Scientist: The target is a plasmid stabilization protein from Opitutae, possibly a single domain of it, and the binder is an 85-residue minibinder.

Target sequence: MGFEVILSAQAGRDLESIVRFLAQRNPAAAERLGNALIDDALSLADFPHRGGLLRERPGFRRIVHRPWFVILYRVDETRALVEIVRFWDARQDPAALAGLSLVQE

Starting design: MSYEEELENAIKALKEVEKNIDKIKSKEEKVNLLGMDLNILGFLLQEGERKSKLSKREKELIKEGEKLYRRMDKVYIKEVKKLKQ

Predicted complex (target, then binder):
Amino acid sequence: MGFEVILSAQAGRDLESIVRFLAQRNPAAAERLGNALIDDALSLADFPHRGGLLRERPGFRRIVHRPWFVILYRVDETRALVEIVRFWDARQDPAALAGLSLVQE
Amino acid sequence: MSYEEELENAIKALKEVEKNIDKIKSKEEKVNLLGMDLNILGFLLQEGERKSKLSKREKELIKEGEKLYRRMDKVYIKEVKKLKQ
Repeated sequence: MGFEVILSAQAGRDLESIVRFLAQRNPAAAERLGNALIDDALSLADFPHRGGLLRERPGFRRIVHRPWFVILYRVDETRALVEIVRFWDARQDPAALAGLSLVQE
Repeated sequence: MSYEEELENAIKALKEVEKNIDKIKSKEEKVNLLGMDLNILGFLLQEGERKSKLSKREKELIKEGEKLYRRMDKVYIKEVKKLKQ
């Protein structure tokens, strides 16, 4: 039983923007980082609940790809879908971490 | 480009930012440049954690890179706080 992972249009643009921004300094590392972010997002097909639930956004979850990239997503159990909603470079937008507090389990 | 060369380049880039940071007038530009180089170096250091074999030179660069990362991350945090004031 597996979930399908889809990227929202905004998540696709986020990823492009992150990679393009870092490529100004180091194109090869930026490309590998972009691929690593995609791989992390795709891994949610097998482990859809590994990201913690957010307090401020009911039903949404996040994982952190070290060092400072956030993947925001939600799980539709009925359709067996994981929708990637956003990628954030938390260093470039520290306010992105605001409102991403986890629900204590 | 080899992992060793990438580490050397990322370390050199961040050290150059450290050397010239007072010449950057825009607080936003400082934060952006520091953030980019910290993200790149941090990613490369994390890649190193996954490698099964590291040369002696690569181990030396990782130690140097980790020290530089910690030092410059403190600078980055200070610059972010200035930007919010």

What is the site like?

Colleague: It includes a helical face bearing F21, L22, R25, R32 and L33, strand residues F69 and D89, and loop residues R66 and R91. The binder's helix 2 lies across this arginine-rich surface, while helix 3 reaches target R91. The structures here are predictions, and every outcome is computed from them rather than measured.

Scientist: What does I77H do in the binder's helix 3?

Colleague: It is a predicted gain. The isoleucine has no consistent partner, whereas histidine meets target W68, plausibly because flat rings fit well together. This variant becomes the current lead.

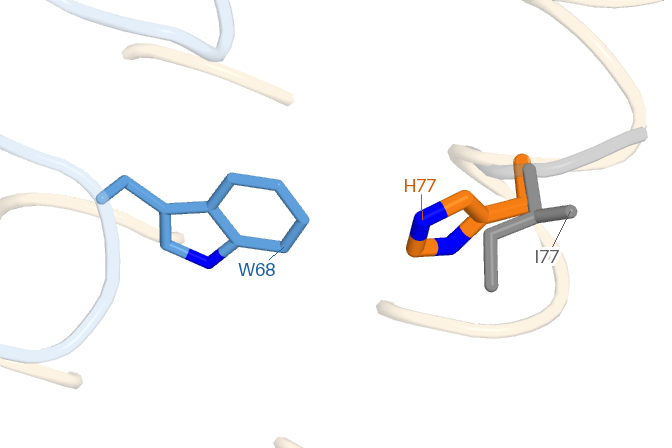
Binder mutation I77H beside target W68, with the old side chain gray, the new one orange and target residues blue. Here and below, any dashes link polar atoms that lie close in one sampled model; only those that persist from model to model count as bonds in the text.

Scientist: And Y76W, next door?

Colleague: The calculation favors it, so it is kept. Tyrosine lies against target R91 and hydrogen-bonds to its backbone. Tryptophan gives up that bond but covers both R91 and P94, and binder V80 also reaches P94. The broader ring seems to compensate, even though binder N39 loses its bond to R91 too.

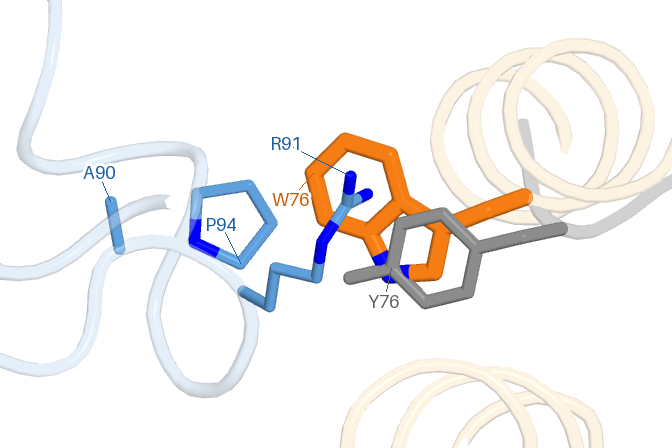
Binder mutation Y76W with target A90, R91 and P94.

Scientist: What about G35R in helix 2, together with L83A in helix 3?

Colleague: The pair is superior by the score and joins the current lead. Glycine only grazes target R91 and Q92, while arginine extends along those and F21 and forms a salt bridge with D89. Binder N39 regains its bond to R91. Position 83 stays off the interface, so arginine is the likelier cause, though this variant cannot separate the two.

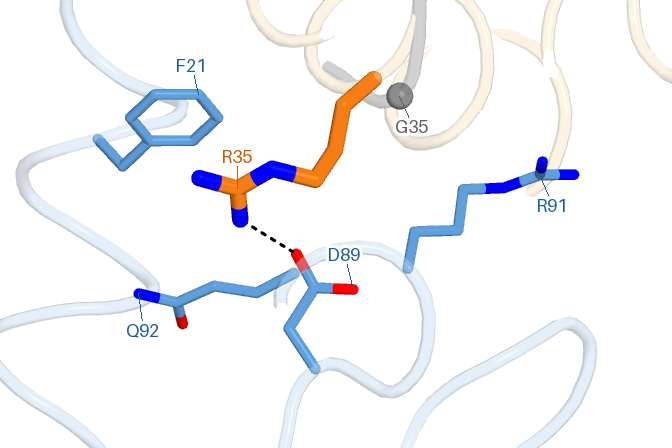
Binder mutation G35R with target F21, D89, R91 and Q92.

Scientist: How does Q46I fare, farther along helix 2?

Colleague: The prediction is essentially unchanged, and the mutation is not adopted. Both side chains rest against target R66, so a polar amide and a branched hydrocarbon appear to serve equally well.

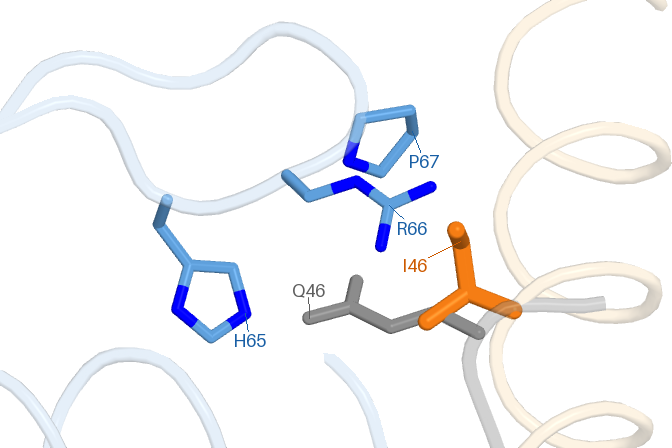
Binder mutation Q46I with target H65, R66 and P67.

Scientist: And L44H, in the same helix?

Colleague: That is a predicted loss. Leucine brushes target R32, and histidine only skims R32 and A29, while binder M36 loses touch with target Q24. A polar ring may fit this margin less well, but such faint contacts explain little.

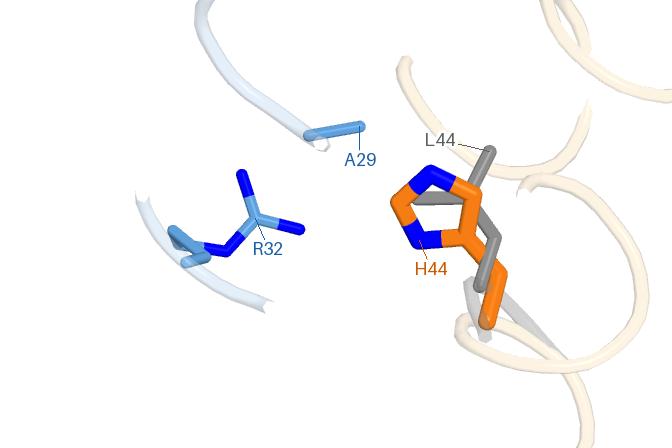
Binder mutation L44H with target A29 and R32.

Scientist: What happens with R35Q?

Colleague: The variant is predicted to bind more weakly. Glutamine still lies along target F21, R91 and Q92, but a neutral hydrogen bond replaces the salt bridge to D89. That suggests the charged pairing matters.

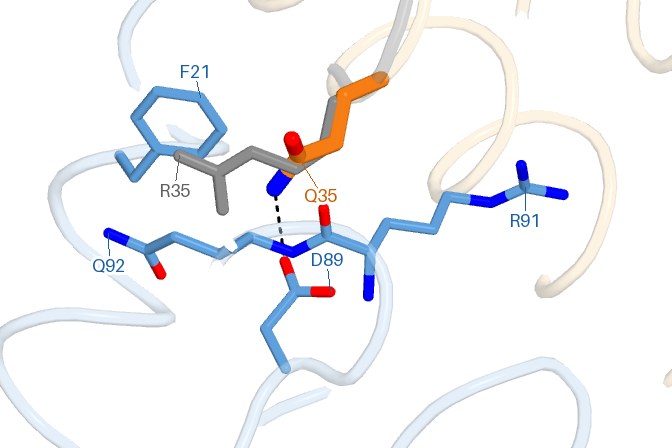
Binder mutation R35Q with target F21, D89, R91 and Q92.

Scientist: Suppose L38A and N39S come together in helix 2.

Colleague: They are disfavored by the calculation. Leucine's contact with target R91 gives way to alanine's faint touch on W68. Asparagine sits against target L22 and F69 and hydrogen-bonds to D89 and R91; serine keeps L22 but bonds to W68 instead. Shortening both side chains probably undermines the hold around R91, although neither can be blamed individually.

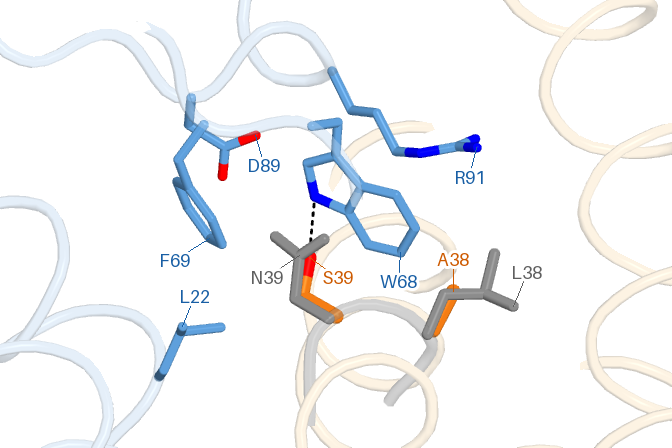
Binder mutations L38A and N39S with target L22, W68, F69, D89 and R91.

Scientist: What if W76Y and H77I restore the original helix 3 pair?

Colleague: The score is about level, so the current lead retains W76 and H77. Tyrosine recovers the bond to target R91's backbone, while both positions lose contact with W68, which histidine only grazes by now. The earlier gains may depend on context, perhaps mattering less once binder R35 is present.

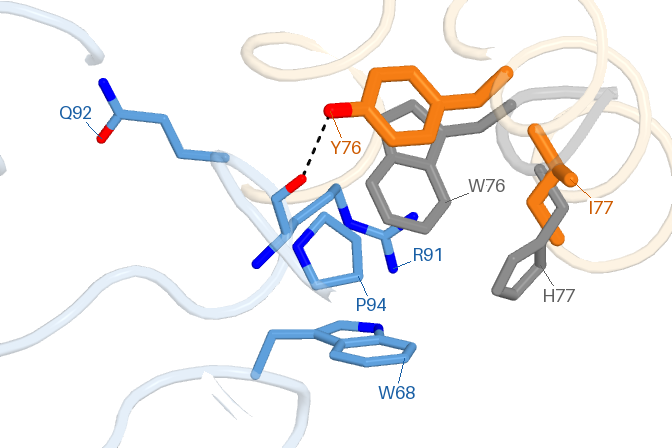
Binder mutations W76Y and H77I with target W68, R91, Q92 and P94.

Scientist: What does M36R do in helix 2?

Colleague: It makes no clear difference to the prediction, and methionine stays. Methionine nestles among target F21, L22, Q24 and R25. Arginine keeps F21 and R25 and hydrogen-bonds to Q24, but gives up L22 and brings its positive charge near R25's. These effects may cancel.

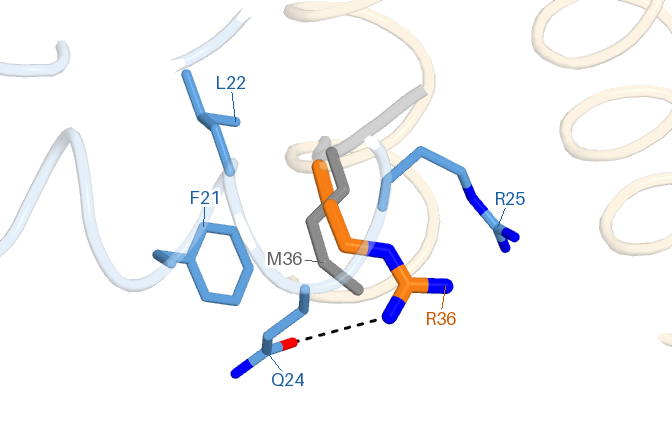
Binder mutation M36R with target F21, L22, Q24 and R25.

Scientist: And R35M?

Colleague: It is inferior by the score. Methionine preserves the contacts with target F21, R91 and Q92 but offers D89 no partner. As with glutamine, occupying the space seems insufficient.

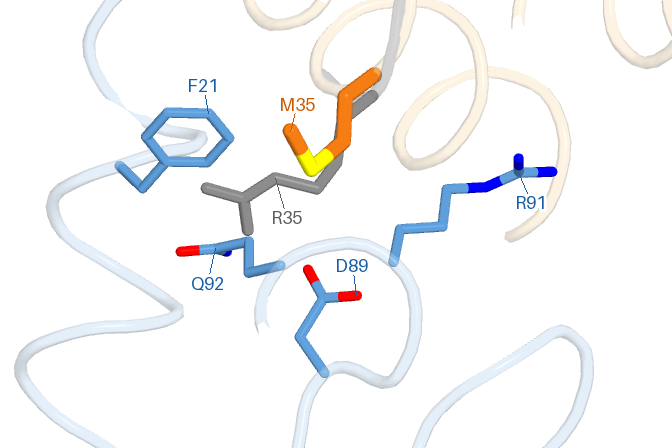
Binder mutation R35M with target F21, D89, R91 and Q92.

Scientist: How about D37N combined with Q46I, both in helix 2?

Colleague: This variant is predicted to bind more tightly and becomes the current lead. Asparagine gives up aspartate's salt bridge and hardly reaches target R25, while position 46 stays against R66. Elsewhere, binder E6 bonds to target N26, A13 meets R25 and F43 meets A29, though binder L33 leaves R25 and M36 leaves L22.

Q46I alone is neutral, which points to D37N or the combination. The same new contacts appear with M36R without a gain, so they don't fully explain this one.

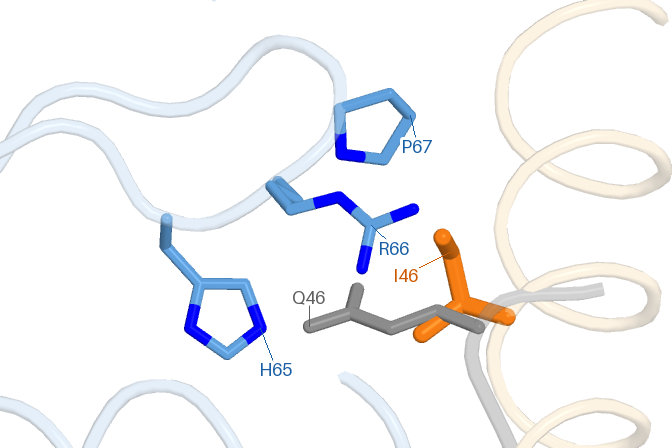
Binder mutation Q46I with target H65, R66 and P67.

Scientist: What comes of N32D, toward the start of helix 2?

Colleague: Neither a predicted gain nor a loss, so asparagine remains. Aspartate sits more fully against target F21, which asparagine only brushes, but its charge finds no salt bridge.

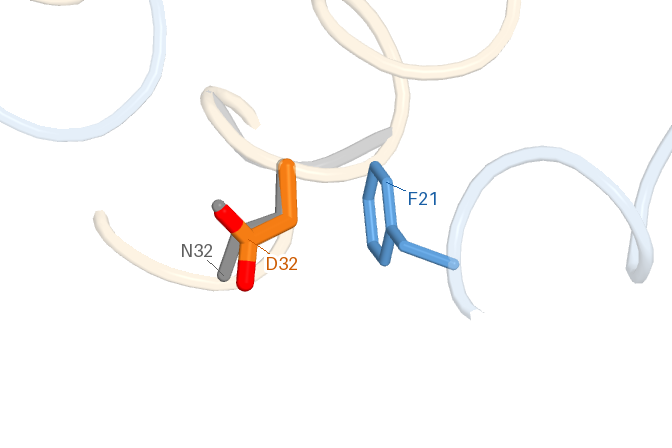
Binder mutation N32D with target F21.

Scientist: And G42A in helix 2, with V80A in helix 3?

Colleague: The calculation disfavors them. Glycine has no regular partner, and alanine adds a contact with target P67. Position 80 is off the interface in both forms. The added methyl could crowd the target's loop, or losing valine could loosen the binder; the contacts don't settle which.

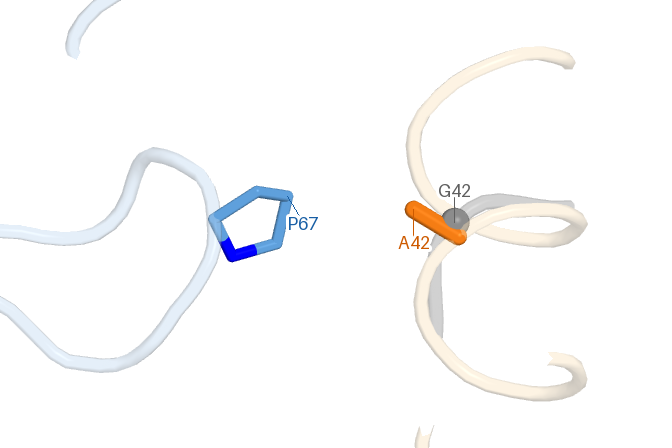
Binder mutation G42A with target P67.

Scientist: What about G42Y alone?

Colleague: That brings a large predicted loss. With tyrosine, the binder cannot be placed reliably on the target, so its contacts are unknown. Since even alanine reaches target P67, a reasonable inference is that a bulky ring has no room here.

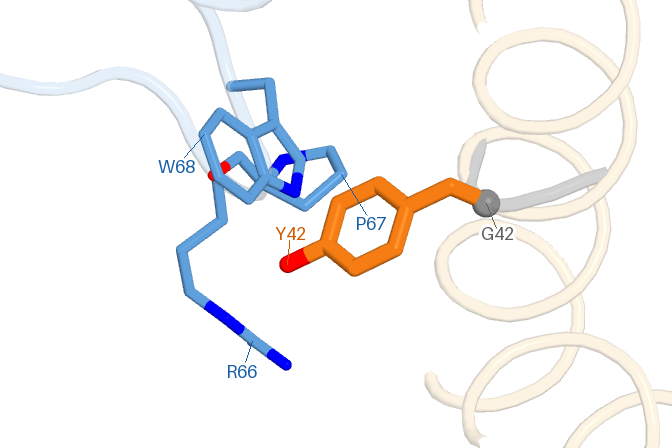
Binder mutation G42Y laid onto the earlier design's pose, with target R66, P67 and W68.

Scientist: How does I40V fare, midway along helix 2?

Colleague: Weaker binding is predicted. Isoleucine spans target L22, R25 and N26, and valine, a carbon shorter, misses N26. Binder N39 also loses its bond to target R91, and binder W76 its contact with W68, suggesting that isoleucine helps seat the wider interface.

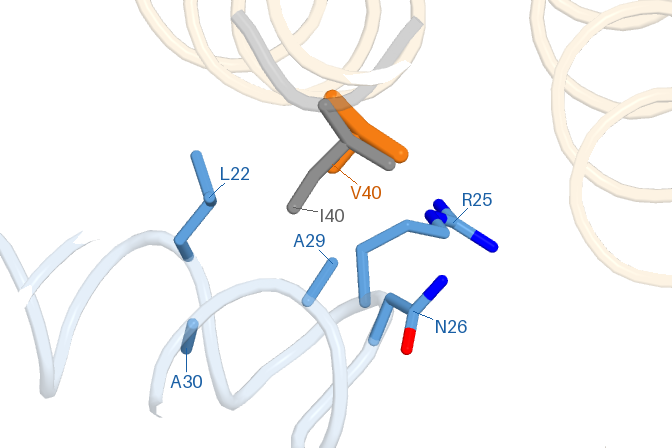
Binder mutation I40V with target L22, R25, N26, A29 and A30.

Scientist: And R35K?

Colleague: It is far inferior by the score. Lysine still touches target F21, R91 and Q92, but despite its charge it makes no salt bridge with D89. Binder A13 and W76 also lose target R25 and W68, respectively. Arginine's longer reach and flat, multiply hydrogen-bonding tip probably matter, though why lysine suffers more than the neutral replacements is unclear.

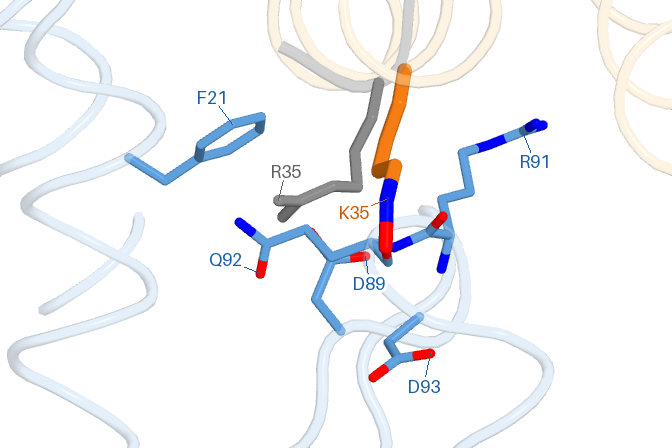
Binder mutation R35K with target F21, D89, R91, Q92 and D93.

Scientist: Which design comes out best overall?

Colleague: The one carrying G35R, D37N, Q46I, Y76W, H77 in place of isoleucine, and L83A. It is strongly favored over the start by the calculation, and its predicted interface is confident.

Final design: MSYEEELENAIKALKEVEKNIDKIKSKEEKVNLLRMNLNILGFLLIEGERKSKLSKREKELIKEGEKLYRRMDKVWHKEVKKAKQ

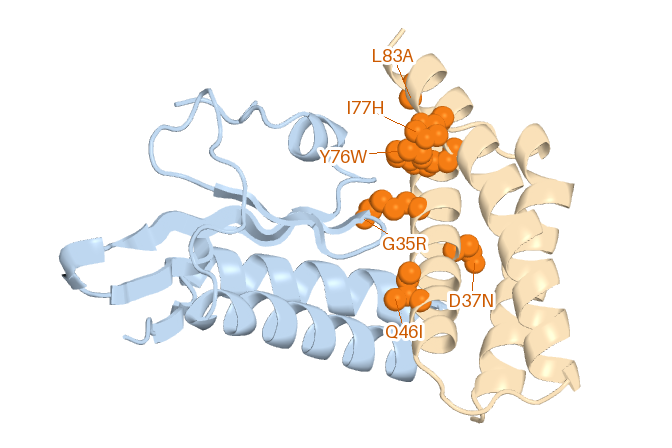
The whole final complex, with the target pale blue, the binder pale orange and side chains that differ from the start as orange spheres.

Scientist: So what does this target want from a binder?

Colleague: The predictions favor arginine at binder position 35, paired with target D89 and lying along F21, R91 and Q92. They favor keeping L38 and N39 together beside it, with binder Y69 and D73 also engaging target R91. Binder I40 and F43 provide hydrophobic cover for the target's helical face, while acidic E6 and E47 pair with target R32, and E49 with R66.

Binder positions 32, 36 and 46 tolerate the alternatives tried, and position 37 does not appear to need its charge. Rings at 76 and 77 reach target W68, though the original pair later does about as well. The predictions argue against glutamine, methionine or lysine at 35, shortening 38 and 39 together, valine at 40, histidine at 44, and bulk at 42, where glycine remains the safest choice.